Nanobody variants against a putative transcriptional regulator from Actinomycetota

The surface covered by this nanobody consisted of neighbouring helices and their adjoining loops on a putative transcriptional regulator from Actinomycetota. It offered alanine and leucine side chains, exposed backbone and several charged groups. All structures and binding outcomes described here came from computation, and none was measured.

Target sequence: MKTLNTVRATRRERGLTQEALAALCLVSRQTIVSLEAGQHDPSLVLALRISEALGTSVHDVFRLNDEAGHRVL

Starting nanobody: QVQLQESGGGLVQPGGSLRLSCAASGFTFSTAYEYWVRQAPEKGLEWVSTIRISDGSTYYADSVKGRFTVSRDNAKNTLYLQMNSLKPEDAAQYYCAKSVRLSSGRNRYYRGQGTQVTVSS

In silico complex, binder last:
């Protein structure tokens, strides 16, 4: 995966369930579950909706995965 | 400085009602959502209700649907929670929470000190 996120920790700090966050973000609960497990990179729209629902800046919750090994050759 | 002040808690009998208020101050811009959360002794934080400021959409935990109503007075910058048909399991410290956009452009999450709701016969 090319992104990392702290969605699970941030969501739990606010007391939200995965189902509640999914409803706020207009996605399925499974989408939140798989995102928190690091199983896919979110679309830009989803990242923005999650950040808005959690009341965070996008960069506070999402970042590029530096371990993805992007080298300029 | 940002302040969130909850009020309106107290002791009620089962079936009773309370209206909680959360007065917010010390900022120019709020973000999209405002929350009510609660915590009972020796339990984790539990989400109760959310309102989206832009369109007034409301969201509730299943445990409170039909009994609690979240609302907002935009002129007073005050969030409300009307709690009806209260049950012993609703007893908790109730907090309002929101993020504020700082002058730096970053968002900061704030939660008030809370107000206690006690339900007993």
């Amino acid at each position: 995966m090319k992104t990392l996120n702290t969605v699970r920790a941030t969501r739990r700090e606010r007391g939200l369930t995965q189902e509640a966050l999914a409803a706020l973000c207009l996605v399925s609960r499974q989408t939140i579950v798989s995102l928190e497990a690091g199983q896919h990179d979110p679309s830009l729209v989803l990242a923005l909706r999650i950040s808005e629902a959690l009341g965070t800046s996008v960069h506070d919750v999402f970042r590029l995965n530096d371990e993805a090994g992007h080298r300029v050759l | 400085q940002v302040q969130l002040q909850e009020s309106g808690g107290g002791l009620v009998q089962p079936g009773g009602s309370l209206r909680l208020s959360c007065a917010a101050s010390g900022f120019t811009f709020s973000t999209a959502y405002e929350y009510w959360v609660r915590q009972a002794p020796e339990k984790g934080l539990e989400w109760v209700s959310t309102i989206r400021i832009s369109d007034g959409s409301t969201y509730y935990a299943d445990s409170v649907k039909g009994r609690f109503t979240v609302s907002r007075d935009n002129a007073k910058n005050t969030l409300y929670l009307q709690m009806n048909s209260l049950k012993p399991e609703d007893a908790a410290q109730y907090y309002c929470a929101k993020s504020v956009r700082l002058s730096s452009g970053r968002n900061r999450y704030y939660r008030g000190q809370g107000t206690q709701v006690t339900v007993s016969s």

Numbering runs sequentially along each chain, without an antibody scheme, and all mutations were in the binder. Its framework residues Leu45 and Trp47 lay around target Gly15, while CDR1 and CDR2 met the helices and CDR3 followed the target loop from Gly55 to Ser57.

The first step, S99L+R106K+N107M, changed CDR3, where Ser99 and Asn107 hydrogen-bonded to that loop and Arg106 formed a salt bridge with target Asp60. The modelled interface deteriorated sharply, leaving no reliable pose. Lost hydrogen bonds or added bulk may have contributed, but the mutations could not be separated.

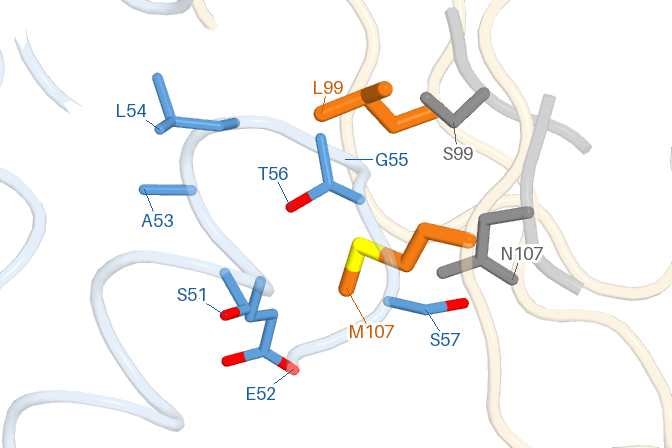
N107M and S99L overlaid on the starting pose near target Gly55 to Ser57, with old side chains gray, new ones orange and target residues blue. Each close-up shows one of several predicted models, with close polar atoms joined by dashes; the description keeps to bonds found in a majority of the models.

S99V+N107S+Y109L, also made from the start, replaced the same hydrogen-bonding pair along with Tyr109, which rested against target Arg14. This variant was predicted to bind worse. Leu109 still reached Arg14, but Val99 and Ser107 touched target Gly55 without hydrogen-bonding to the loop, a loss that perhaps outweighed gains elsewhere.

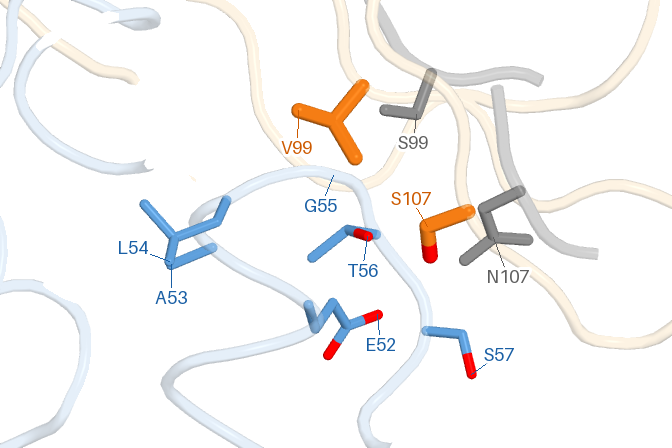
N107S and S99V beside target Gly55, Thr56 and Ser57.

Y33I replaced a CDR1 ring that contacted target Leu24, Glu52 and Ala53. The modelled interface improved, and this became the current lead. Ile33 kept Leu24 and Ala53, while binder Ser99 gained a hydrogen bond to the target's Glu52 backbone. A smaller aliphatic side chain probably let the surrounding residues settle more favorably.

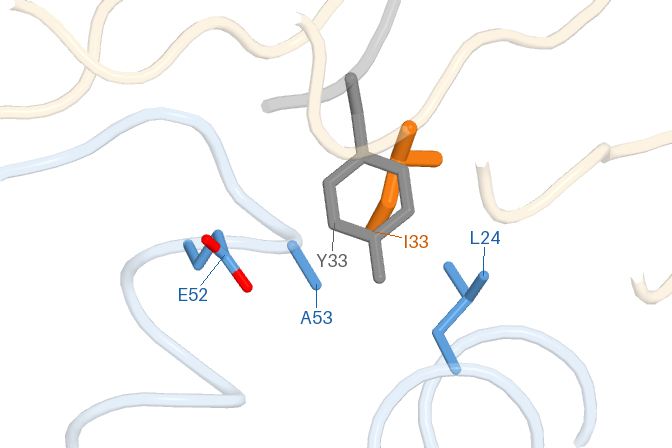
Y33I with target Leu24, Glu52 and Ala53.

Next came Y35A+R52E+Y109L. In the current lead, Tyr35, Arg52 and Tyr109 hydrogen-bonded to the target backbone at Arg14, Ala23 and Gly55, respectively. The combination was predicted to be severely damaging. No dependable pose emerged, so removing the rings and reversing the charge both remained possible causes.

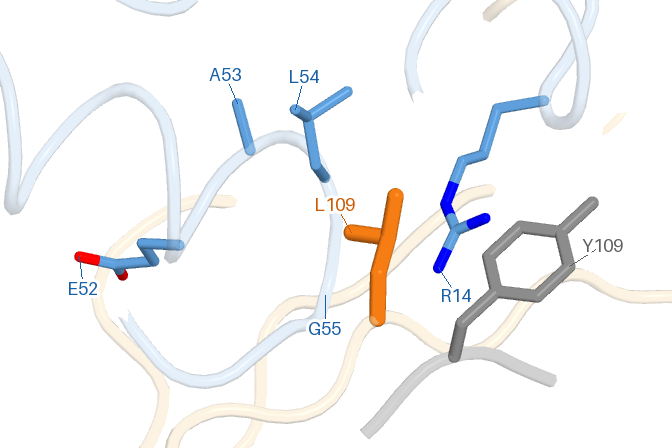
Y109L near target Arg14 and Gly55.

R101S+Y109N altered Arg101, the salt-bridge partner of target Glu52, and Tyr109, which lay against target Arg14 and Gly55. Predicted binding was far worse. The nanobody adopted a different pose, with Asn109 at target Glu19 and Ala23 and Ser101 making no lasting contact, suggesting that one or both original residues helped orient it.

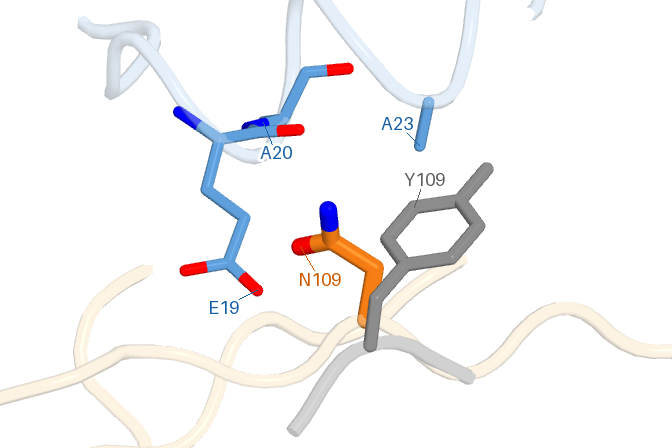
Y109N near target Glu19, Ala20 and Ala23, with the earlier binder overlaid on the variant's pose.

In S99G+R106Y+Y109R, Ser99 had been bonded to the backbone of target Glu52 and Gly55, Arg106 had no steady partner, and Tyr109 touched target Arg14 and Gly55. The modelled interface deteriorated greatly, and the binder could not be placed with confidence. An arginine beside target Arg14 might have been repelled, although this step did not isolate that effect.

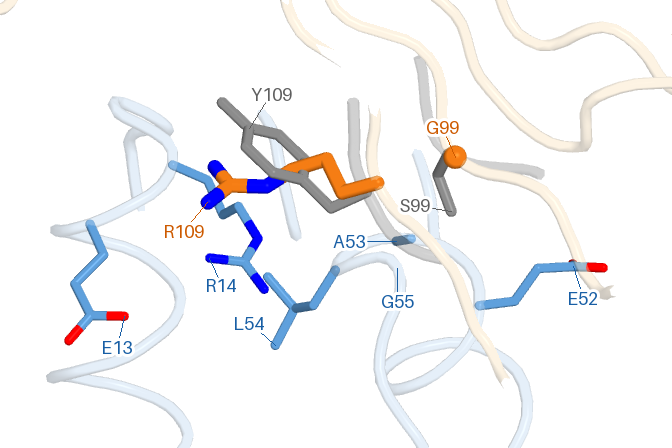
Y109R and S99G overlaid on the earlier pose, near target Arg14, Glu52 and Gly55.

Y59F removed the hydroxyl from a CDR2 tyrosine lying over target Ala23 and Leu24. It was predicted to be tolerated, with essentially no change, and was not kept. Phe59 covered the same residues, so the ring seemed to provide the useful contact.

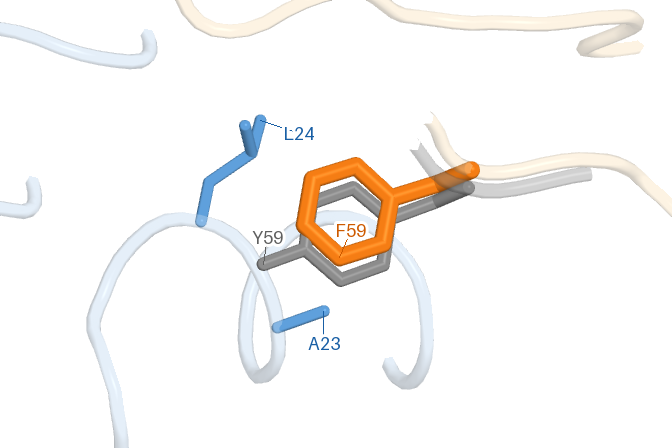
Y59F against target Ala23 and Leu24.

A32L+I33L+Y59F combined that mutation with changes in CDR1, where Ala32 touched target Glu52 and Ile33 touched target Leu24 and Ala53. The set was predicted to be advantageous and became the current lead. Leu32 met Glu52 and Leu33 met Ala53, while binder Tyr35 now bonded to the Ala53 backbone and binder Leu45 reached target Arg14. Since Y59F alone had been neutral, the leucines were the likelier source of the gain.

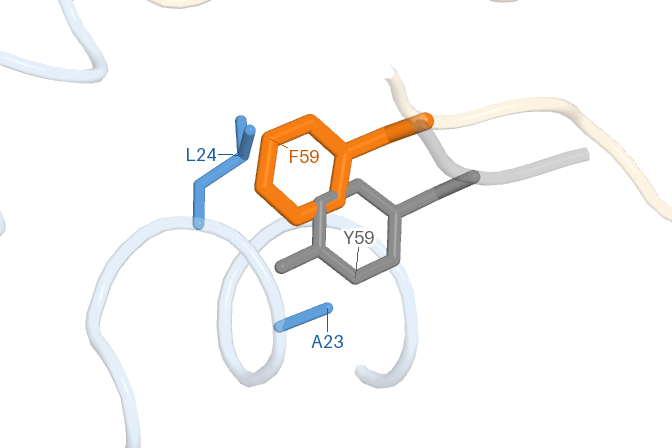
The Y59F component beside target Ala23 and Leu24.

F59Y+N107V restored the tyrosine over target Ala23 and Leu24 and replaced Asn107, which touched target Gly55 and Thr56 and bonded to the latter's backbone. The variant was predicted to bind better, and both mutations were carried forward. Val107 lay against the same loop residues, and its backbone hydrogen-bonded to target Ser57. With the contacts at binder position 59 unchanged, valine's preference for an extended backbone offered a plausible explanation.

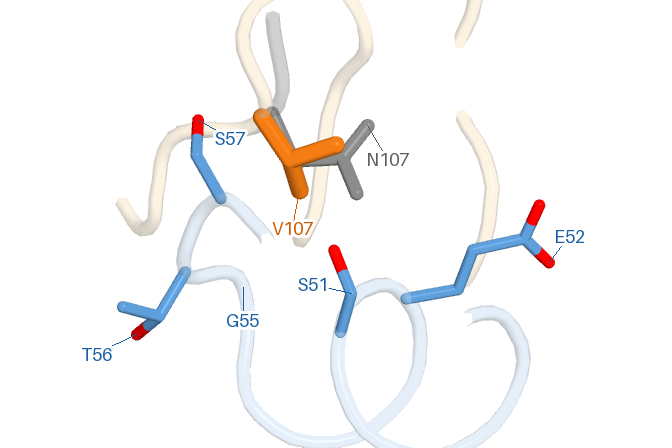
N107V along target Gly55, Thr56 and Ser57.

Y35F tested the tyrosine that hydrogen-bonded to the backbone of target Ala53. Predicted binding stayed about the same, and the current lead was retained. Phe35 only grazed target Leu24 and Ala53, which suggested that the hydrogen bond contributed little overall.

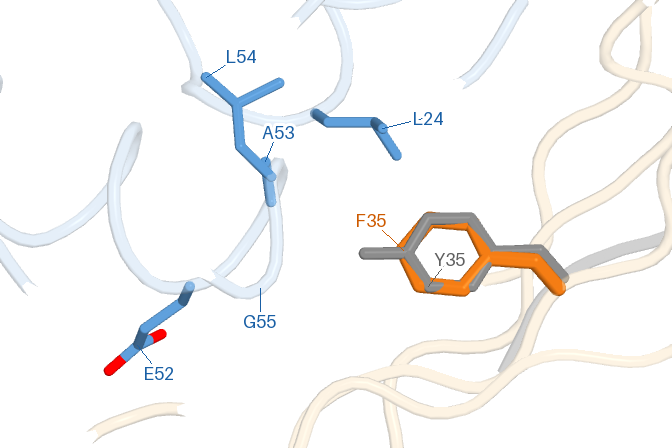
Y35F near target Leu24 and Ala53.

S99L+V107I+Y109N changed Ser99, bonded to the backbone of target Glu52, together with Val107 and Tyr109, both touching target Gly55. The result was predicted to be highly damaging, with no trustworthy pose. Leucine may have been too large so near the target backbone, though the other mutations could equally have been responsible.

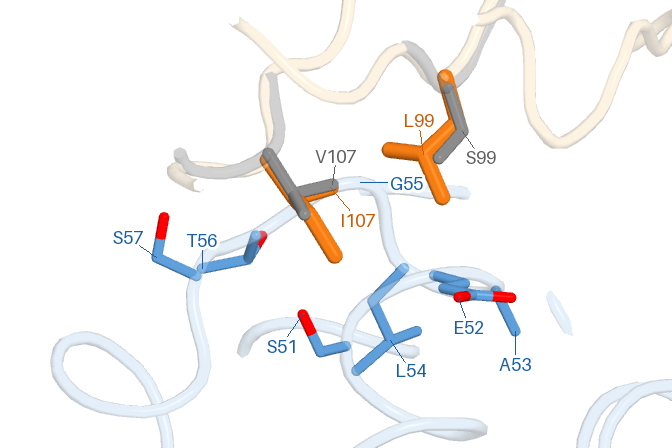
V107I and S99L overlaid on the earlier pose, beside target Ser51 to Ser57.

V107S put a small polar residue where valine met target Gly55, Thr56 and Ser57. The modelled interface deteriorated. Ser107 still touched Gly55 and Thr56 but lost the backbone hydrogen bond to Ser57, consistent with valine holding this stretch of CDR3 in a suitable shape.

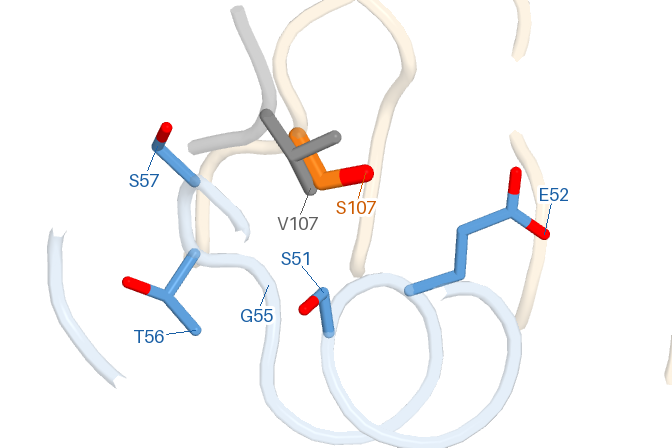
V107S beside target Gly55, Thr56 and Ser57.

S99H+V107S+Y109Q added to that mutation replacements for Ser99, at the target's Glu52 backbone, and Tyr109, at target Arg14 and Gly55. This variant was predicted to bind far worse than the current lead. Its placement was uncertain, but the drop exceeded that for V107S alone, implicating one or both additional mutations.

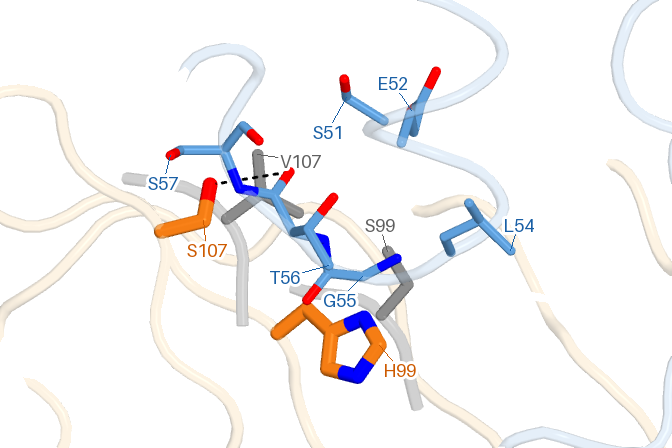
V107S and S99H near target Glu52 and Gly55 to Ser57.

V107Q tried a longer polar side chain in place of the valine on target Gly55 and Thr56. Predicted binding fell steeply. Gln107 kept the Thr56 contact and the backbone bond to target Ser57 but no longer touched Gly55. That modest difference did not readily explain so large an effect.

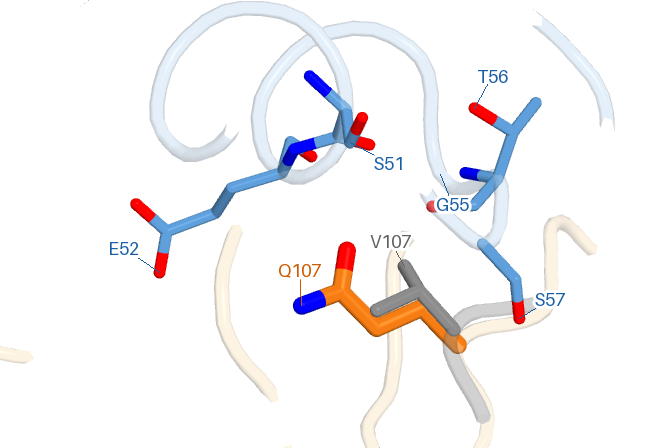
V107Q with target Gly55, Thr56 and Ser57.

L33I exchanged the leucine against target Ala53 for its isomer, a change predicted to be damaging. Ile33 touched target Leu24 instead, and among other rearrangements binder Leu45 lost target Arg14 and binder Arg106 lost its salt bridge to target Asp60. The position of the side-chain branch apparently influenced how the whole nanobody sat.

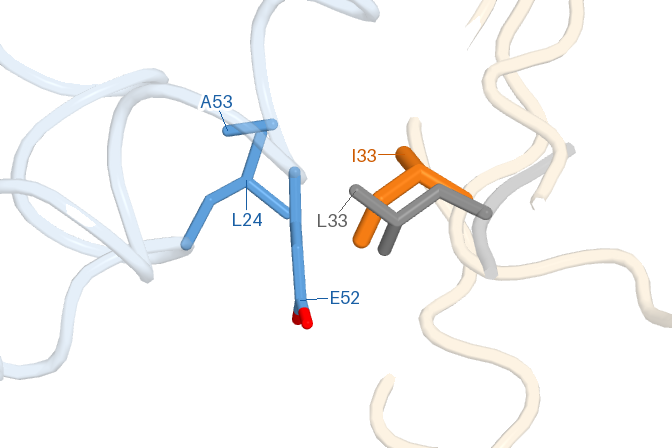
L33I among target Leu24, Glu52 and Ala53.

L32I+Y35R+R106Y changed the residues contacting target Glu52, Ala53 and Asp60, respectively. The modelled interface deteriorated. Ile32 still touched Glu52 and Arg35 bonded to the Ala53 backbone, whereas Tyr106 merely brushed target Ser57. The missing salt bridge to Asp60 was a possible cause, though not an isolated one.

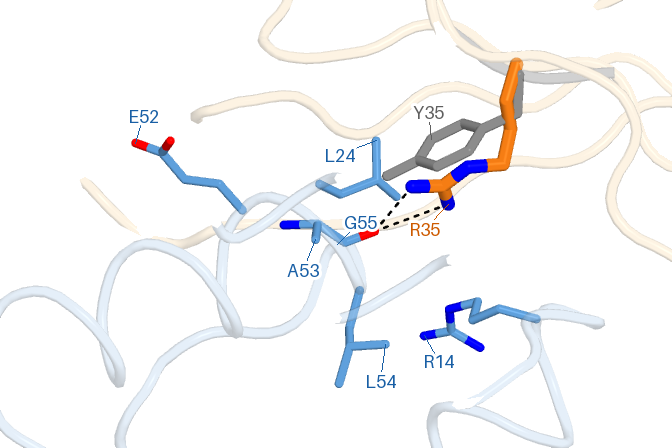
Y35R near target Arg14, Leu24 and Ala53.

S99Y+V107N replaced the serine bonded to the target's Glu52 backbone and the valine on target Gly55 and Thr56. The pair was predicted to bind much worse and gave no convincing pose. Earlier leads had accommodated Asn107, so crowding by Tyr99 seemed the likelier problem.

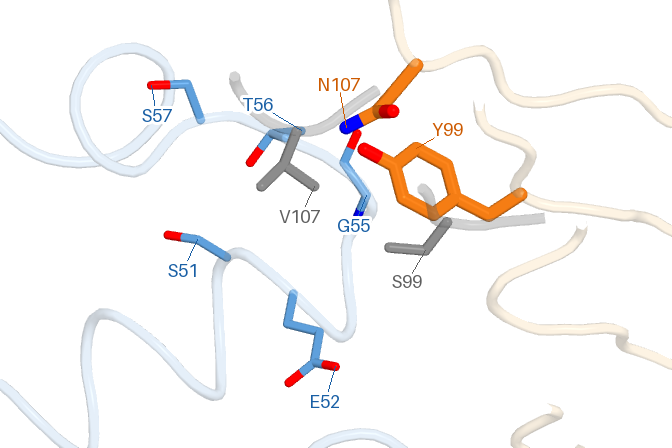
S99Y and V107N beside target Glu52, Gly55 and Thr56.

V107I+Y109Q enlarged the valine on the target loop and replaced the ring against target Arg14 and Gly55. The modelled interface deteriorated markedly. Ile107 contacted target Ser51, Glu52 and Gly55, and both new residues kept their backbone hydrogen bonds, but neither Gln109 nor binder Leu45 reached Arg14. Uncovering that arginine may have mattered, as may the extra bulk of isoleucine.

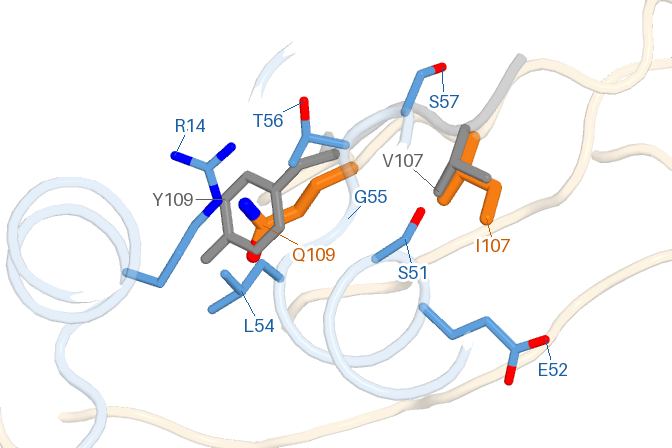
V107I and Y109Q with target Arg14, Ser51, Glu52 and Gly55.

The best design overall came from the ninth step and carried A32L+Y33L+N107V relative to the start. It was predicted to bind far better than the starting nanobody, with a confidently modelled interface.

Final sequence: QVQLQESGGGLVQPGGSLRLSCAASGFTFSTLLEYWVRQAPEKGLEWVSTIRISDGSTYYADSVKGRFTVSRDNAKNTLYLQMNSLKPEDAAQYYCAKSVRLSSGRVRYYRGQGTQVTVSS

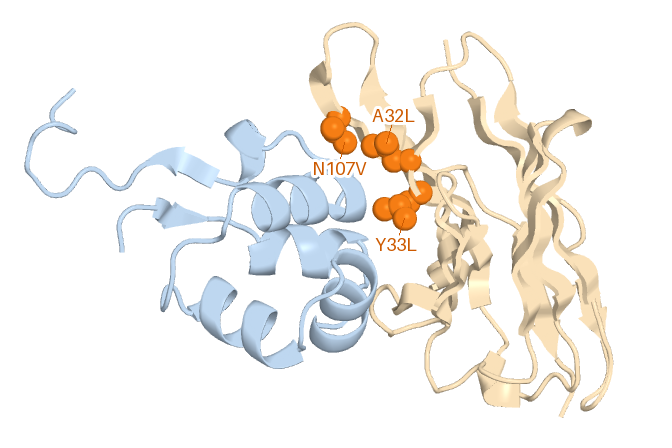
The final complex, with the target pale blue, the binder pale orange and the side chains of A32L, Y33L and N107V as orange spheres.

Taken together, the predictions favored compact nonpolar contacts combined with hydrogen bonds to exposed target backbone. In CDR1, that meant leucine at position 33 against target Ala53, accompanied by Leu32, whose contribution was never isolated. In CDR3, it meant valine at 107 along the target loop, a small hydrogen-bonding serine at 99 and tyrosine at 109 against target Arg14, with Arg101 and Arg106 pairing with target Glu52 and Asp60. Framework Leu45 and Trp47 covered the region around target Gly15 but were never varied, and binder positions 35 and 59 each accepted phenylalanine as well as tyrosine.

The predictions argued against serine or glutamine at binder position 107 and against tyrosine or isoleucine at 33. Every variant that replaced Ser99 or Tyr109 was also predicted to bind worse, so both appeared worth preserving, although they were only ever changed alongside other residues.